# Side-chain swaps in a nanobody against plastocyanin

Target, plastocyanin from Betaproteobacteria: MKKLHALTLAALVAVSSAAVAHGDEEHAKPRKFDPSKVEATDWGQEGNPKKITRTIEVDMADNMRFTPSDLTIKRGETVKFVVHNGGQVLHEMVLGTKKALAEHAALMKKFPDMEHSEPSMAHVKPGKNGEIVWQFTQPGEFQFACLQPGHFEAGMVGKLTVK

Starting nanobody, numbered sequentially along the chain: QVKLQESGGGLVQPGESLTLSCAVSVRFRGPPAMGWYRQAPGKQREMVASIDYKGIITYLDSVKGRFTVSRDNTKNTVKLQMNSLKPEDTAIYYCNAEGIRLLGLRDYWGQGTQVTVSS

All structures and binding outcomes here were computed, and none was measured.

## Step 1: P31E/L103Y

With P31E/L103Y, predicted binding was far weaker than for the starting design, the first template. In CDR3, L103 had nestled against the target's W43, V94, A100 and H104, its backbone hydrogen-bonding to H104 and E118. P31 in CDR1 had only grazed target E115. The variant could not be placed reliably. Tyrosine may have been too bulky, but the two swaps were not separated.

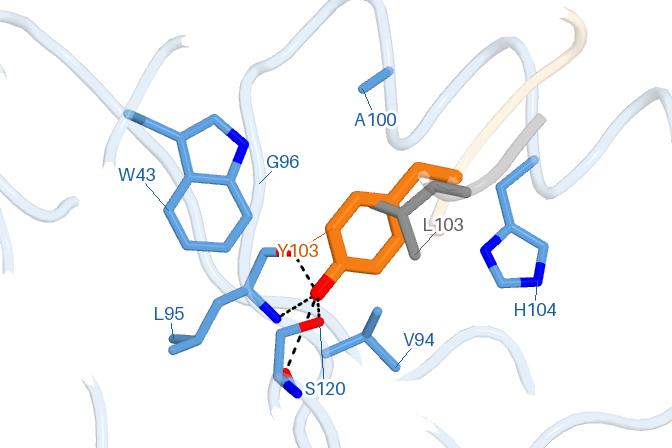
L103Y near target W43, V94, A100 and H104, with the old side chain gray, the new one orange and target residues blue. Each close-up shows one of several predicted models, with close polar atoms joined by dashes; the text counts only contacts that most of the models share.

## Step 2: L103N

In the L103N variant, the modelled interaction was greatly weakened. No dependable pose emerged. Asparagine is close to leucine in size but polar, so it probably suited the largely hydrophobic pocket around target W43 and V94 poorly.

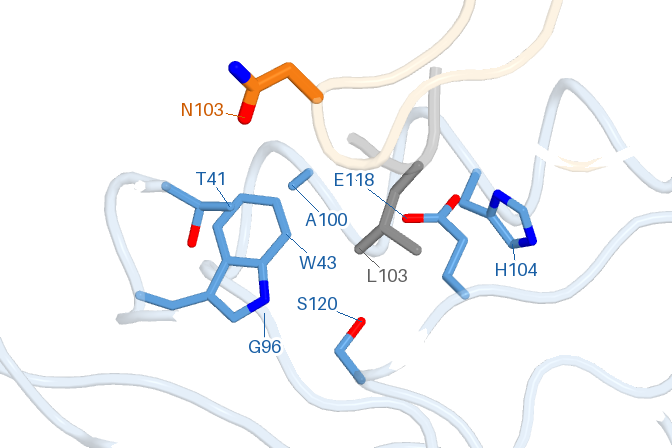
L103N laid onto the earlier pose, near target W43, A100 and H104.

## Step 3: R101S/R106Q

With R101S/R106Q, the binder's hold was predicted to loosen sharply. These CDR3 arginines had formed salt bridges, R101 with target E39 and R106 with target E103. Neutral replacements could keep neither, and the binding mode became uncertain. The lost charge pairing was a plausible cause, though each arginine's share remained unknown.

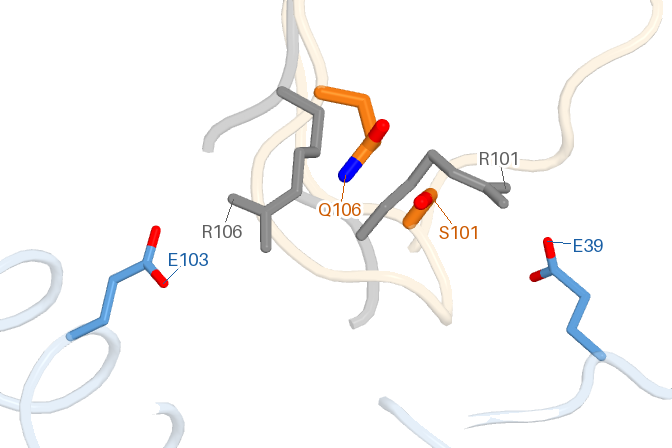
R101S/R106Q laid onto the earlier pose, near target E39 and E103.

## Step 4: L103M

Given L103M, computed binding dropped steeply. Methionine is hydrophobic, yet no reliable pose replaced leucine's fit against target W43, V94, A100 and H104. The pocket apparently selected for shape as well, disfavoring a longer, unbranched and more flexible chain.

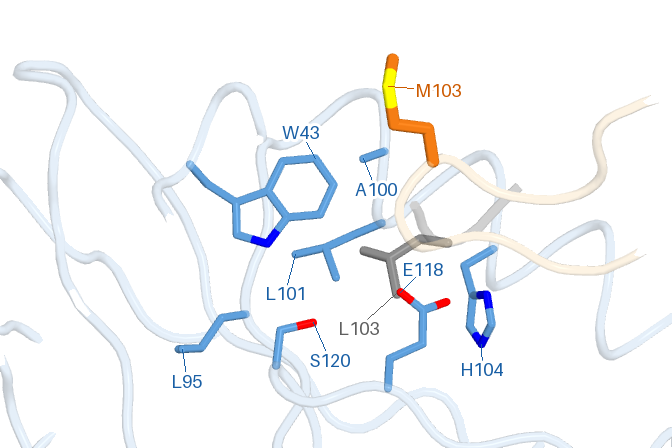
L103M laid onto the earlier pose, near target W43, A100 and H104.

## Step 5: P32V

P32V was expected to bind better, and it became the template. Neither proline nor valine at this CDR1 position touched the target steadily, and the binder's R29 lost its salt bridge to target E39. The contacts did not explain the gain, although removing a proline may have let the loop settle differently.

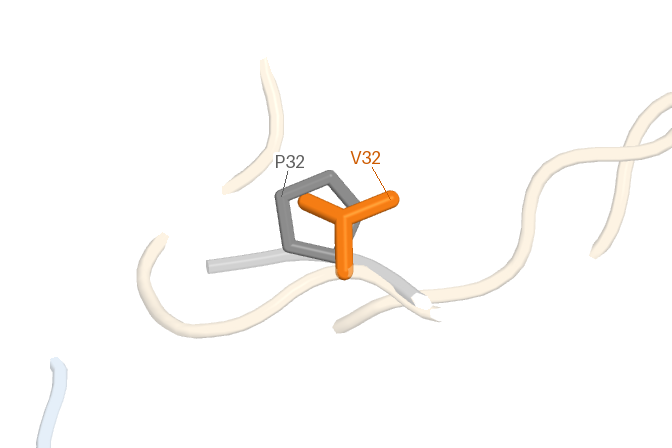
P32V, with no target residue close enough to be drawn.

## Step 6: R29S/G30H

R29S/G30H was predicted to stabilize binding greatly, and both swaps were carried into the template. In CDR1, R29 had lain against target S117, E118 and P119, while G30 had only brushed E115 and H116. In a shifted pose, S29 met target M114, formed a backbone-to-backbone hydrogen bond with E115 and hydrogen-bonded to E118. H30 rested on target F111 and M114 and hydrogen-bonded to D113, and the binder's Y53 gained contact with F111.

Histidine's ring can both cover nonpolar groups and bond to a carboxylate, which suited this mixed surface. The small serine may have let the backbones approach. This step could not divide the credit between them.

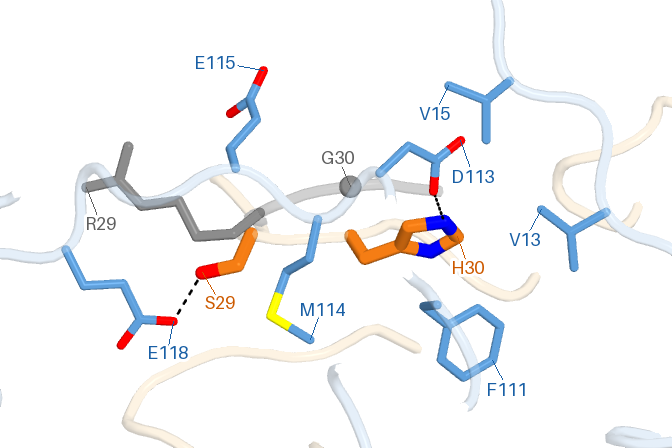
R29S/G30H near target F111, D113, M114, E115 and E118, with the old binder laid onto the new pose.

## Step 7: D52E

D52E left predicted binding much weaker than the template's. D52 in CDR2 had no steady target contact, and the longer glutamate only skimmed target T8 and A10. The pose moved, costing the binder's S29 and H30 their contacts with target M114, and S29 its backbone bond to E115. The harm seemed indirect, perhaps through altered loop shape.

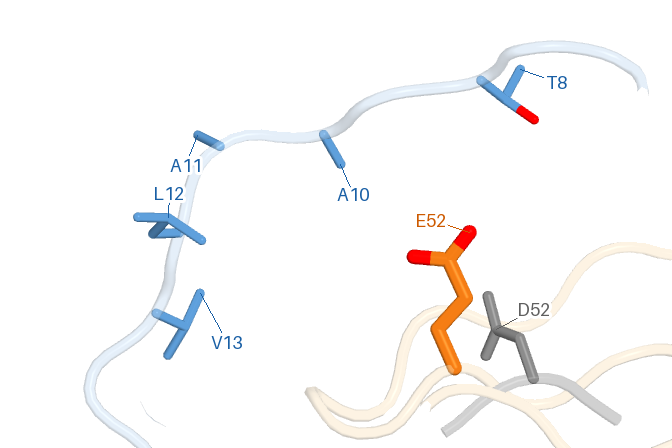
D52E near target T8, A10 and A11.

## Step 8: G55D/L103I

In the G55D/L103I variant, the computed interaction was severely weakened. Position 55 in CDR2 had no steady contact either way. The binder took a different pose, in which I103 kept only target W43 from leucine's set of partners and lost both backbone hydrogen bonds. Isoleucine branches nearer the backbone and may have fitted poorly, but replacing the flexible glycine could also have contributed.

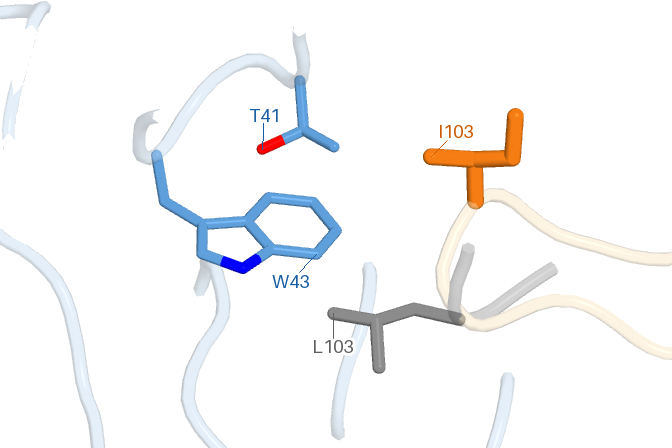
L103I near target T41 and W43, with the old binder laid onto the new pose.

## Step 9: Y53L

With Y53L, the modelled hold on the target loosened greatly. Y53 in CDR2 had leaned on target F111, and the leucine variant found no trustworthy pose. A broad aromatic ring probably complemented that phenylalanine better than an aliphatic chain could.

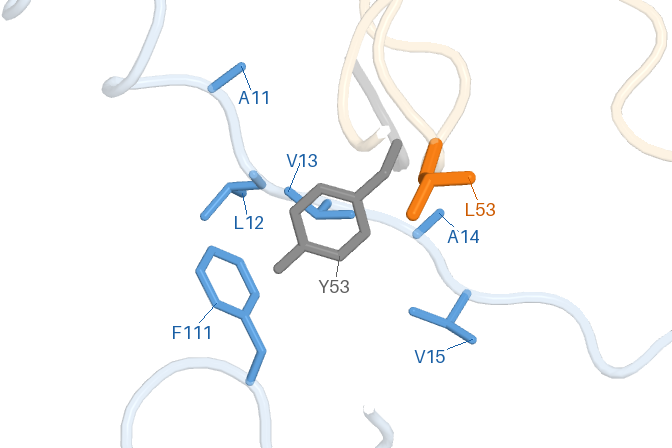
Y53L laid onto the earlier pose, near target F111, V13 and V15.

## Step 10: I56V/Y108L

Given I56V/Y108L, predicted binding fell far below the template's. I56 in CDR2 had no lasting target contact, whereas Y108 in CDR3 had both lain against target E39 and hydrogen-bonded to it. The variant's placement was unresolved. Leucine lacks the ring and the hydroxyl, making it the likelier culprit, though it was not tested alone.

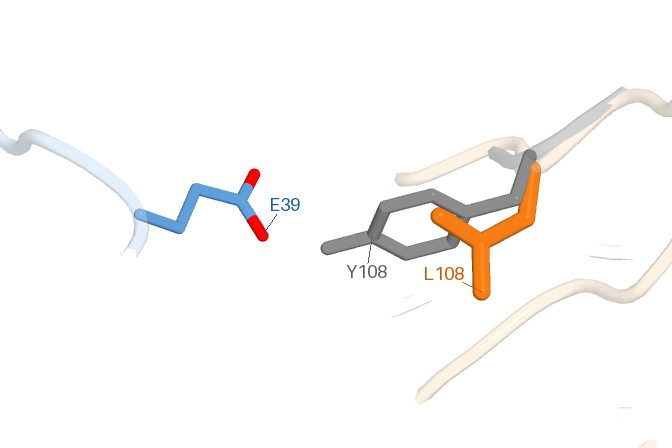
Y108L laid onto the earlier pose, near target E39.

## Step 11: H30G/L102G

H30G/L102G was expected to bind far more poorly. G30 gave up histidine's contacts with target F111, D113 and M114, only grazing E115 and H116. In CDR3, G102 kept the backbone bond to target E118 but lost leucine's packing against E39 and T41. As the pose shifted, the binder's S29 and I100 also changed partners. Stripping side chains from two loops at once probably removed too much contact surface.

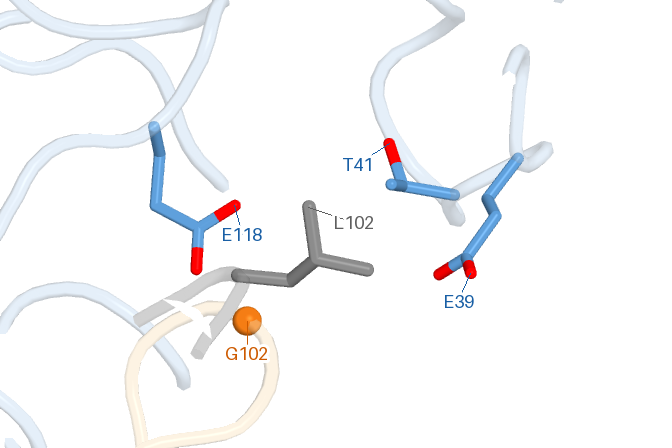
L102G near target E39, T41 and E118.

## Step 12: V32N/L102Y

V32N/L102Y was predicted to destabilize binding. Y102 kept leucine's contacts and also reached target W43, P119 and W134. However, N32 lost valine's faint touch on target F111, and in the shifted pose the binder's H30 left M114. Wider contact at 102 did not bring a better result, though either swap could have caused the decline.

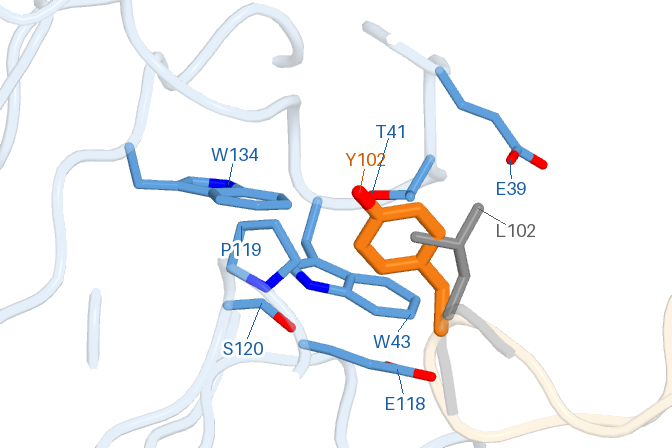
L102Y near target E39, T41, W43, P119 and W134.

## Step 13: Y108N

Y108N alone greatly weakened predicted binding. Tyrosine's packing and hydrogen bond with target E39 gave way to an uncertain pose. Asparagine can donate a hydrogen bond but is much shorter. Together with the leucine variant, this suggested that the position needed tyrosine's combination of ring, reach and hydroxyl.

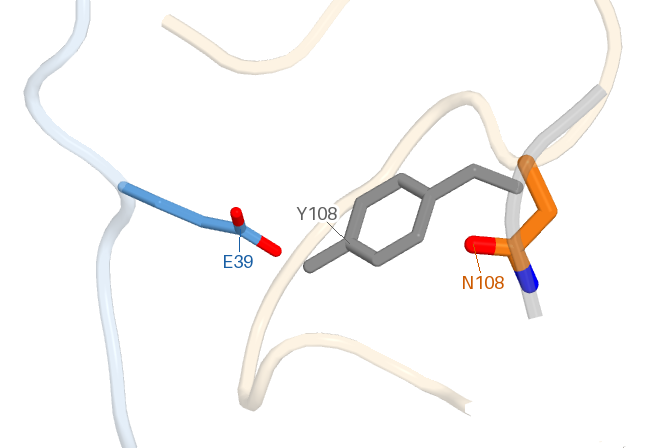
Y108N laid onto the earlier pose, near target E39.

## Step 14: K54R

In the K54R variant, the modelled interaction was roughly preserved, and the template kept its lysine. Neither residue at this CDR2 position engaged the target steadily, so exchanging one long, positive side chain for another apparently mattered little.

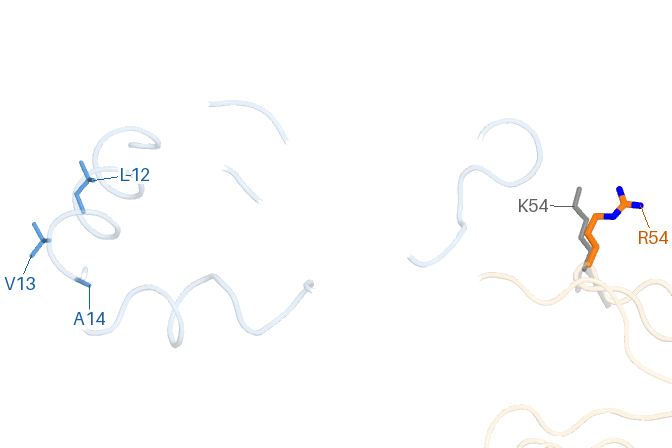
K54R near target L12, V13 and A14.

## Step 15: Y53V/I100L

With Y53V/I100L, the binder's hold was predicted to loosen greatly. V53 scarcely reached target F111. In CDR3, I100 had touched target L107, F111 and M114, whereas L100 traded F111 for H104. The pose shifted and the binder's S29 lost all three of its interactions. New contacts, including a salt bridge from binder R106 to target E39, did not compensate. Both swaps reduced coverage of F111, a plausible shared cause.

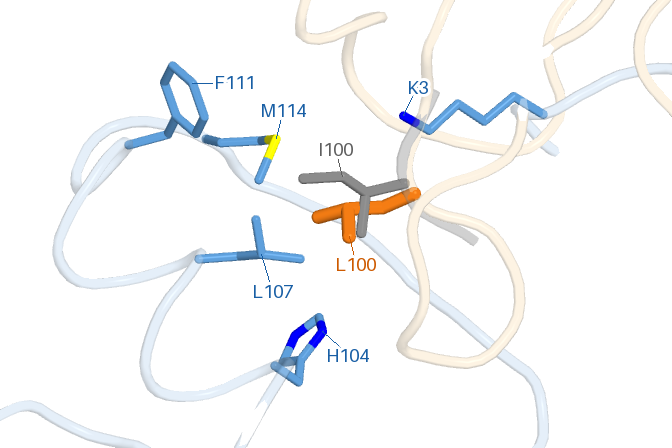
I100L near target H104, L107, F111 and M114.

## Step 16: H30G/K54R

Given H30G/K54R, computed binding dropped. G30 again lost histidine's packing and its bond to target D113, while R54 just brushed target A10 and V13. The pose moved, separating binder S29 from target M114 and E115, and binder I100 from F111. Because K54R alone had been about neutral, losing the histidine was the probable cause.

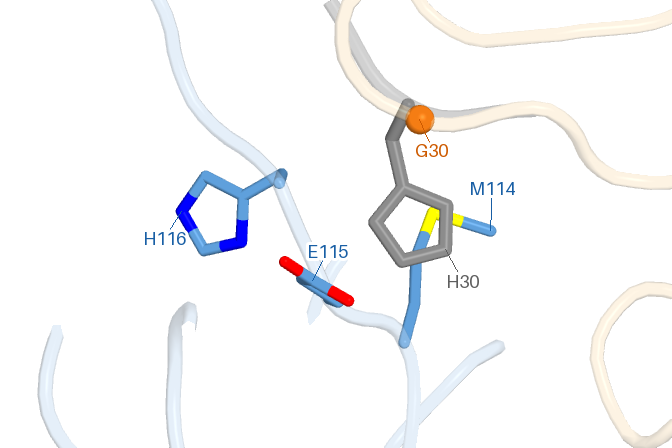
H30G near target M114, E115 and H116, with the old binder laid onto the new pose.

## Step 17: K54Y

K54Y was expected to bind more poorly than the template. Like lysine, tyrosine made no steady target contact, yet the pose shifted. The contacts offered no clear explanation.

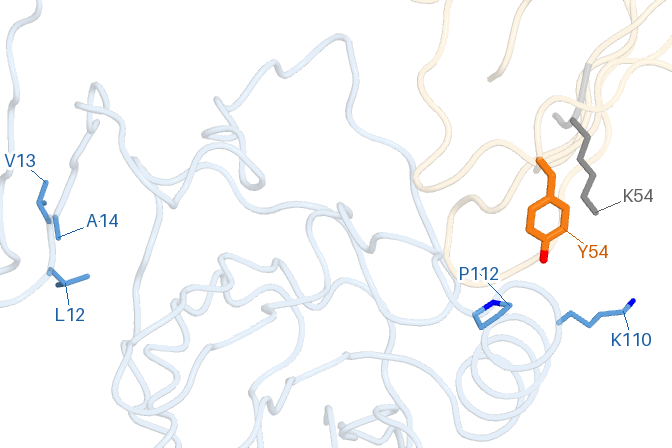
K54Y near target L12, V13, K110 and P112.

## Step 18: G99R

G99R was predicted to be strongly destabilizing for binding. G99 in CDR3 had no steady target contact, and the arginine variant had no convincing pose despite the acidic target E39 nearby. Glycine may have provided room or a backbone turn needed by the binder's contact residues at 100 to 103.

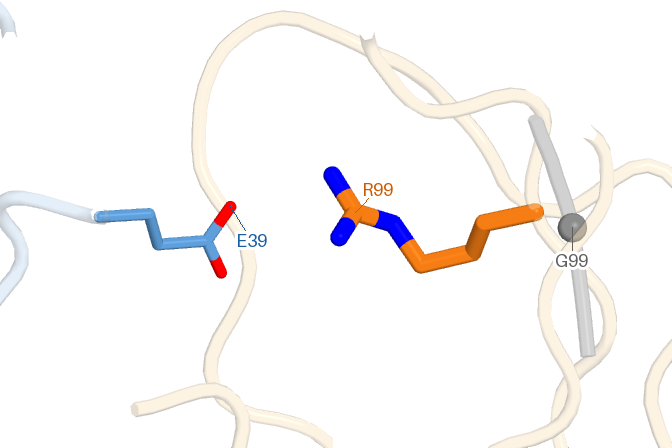
G99R laid onto the earlier pose, near target E39.

## The resulting design

The best design overall was the template from step 6, carrying R29S/G30H/P32V. It was predicted to bind far better than the starting design, with moderate confidence in the modelled interface.

Final sequence: QVKLQESGGGLVQPGESLTLSCAVSVRFSHPVAMGWYRQAPGKQREMVASIDYKGIITYLDSVKGRFTVSRDNTKNTVKLQMNSLKPEDTAIYYCNAEGIRLLGLRDYWGQGTQVTVSS

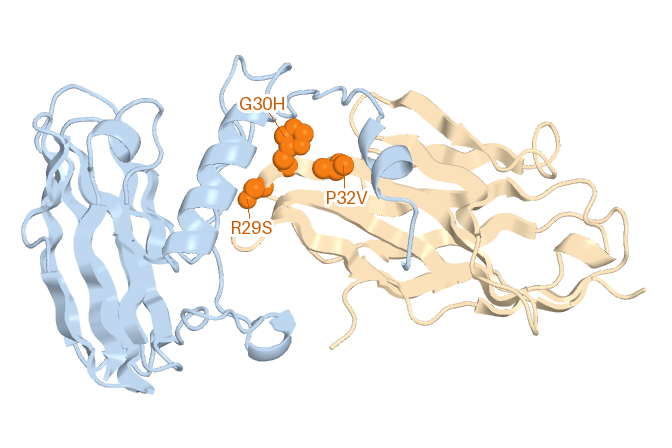
The final complex, with the target pale blue, the binder pale orange and the side chains that differ from the start as orange spheres.

## What the target wanted from a binder

The predictions favored leucine at binder position 103, in the pocket formed by target W43, V94, A100 and H104. Asparagine and methionine each fared far worse alone, as did tyrosine and isoleucine in paired swaps.

The target's patch around F111 and M114 was best served by the binder's small, polar S29, the hydrogen-bonding ring of H30, aromatic Y53 and hydrophobic I100. Valine was preferred to proline at 32, for reasons the contacts left open.

Around target E39, the predictions favored keeping the binder's R101 for a salt bridge, Y108 for packing and a hydrogen bond, and L102 for contact extending to T41. Other modelled contacts, including salt bridges from binder R27 to target E115 and binder D107 to target K3, were never tested by a swap.

The predictions argued against neutralizing binder R101 and R106 together, replacing Y53 or Y108 with smaller side chains, or returning H30 to glycine. They also warned against treating positions without contacts as free: D52E, K54Y and G99R each put a larger side chain at such a position, and each lowered predicted binding.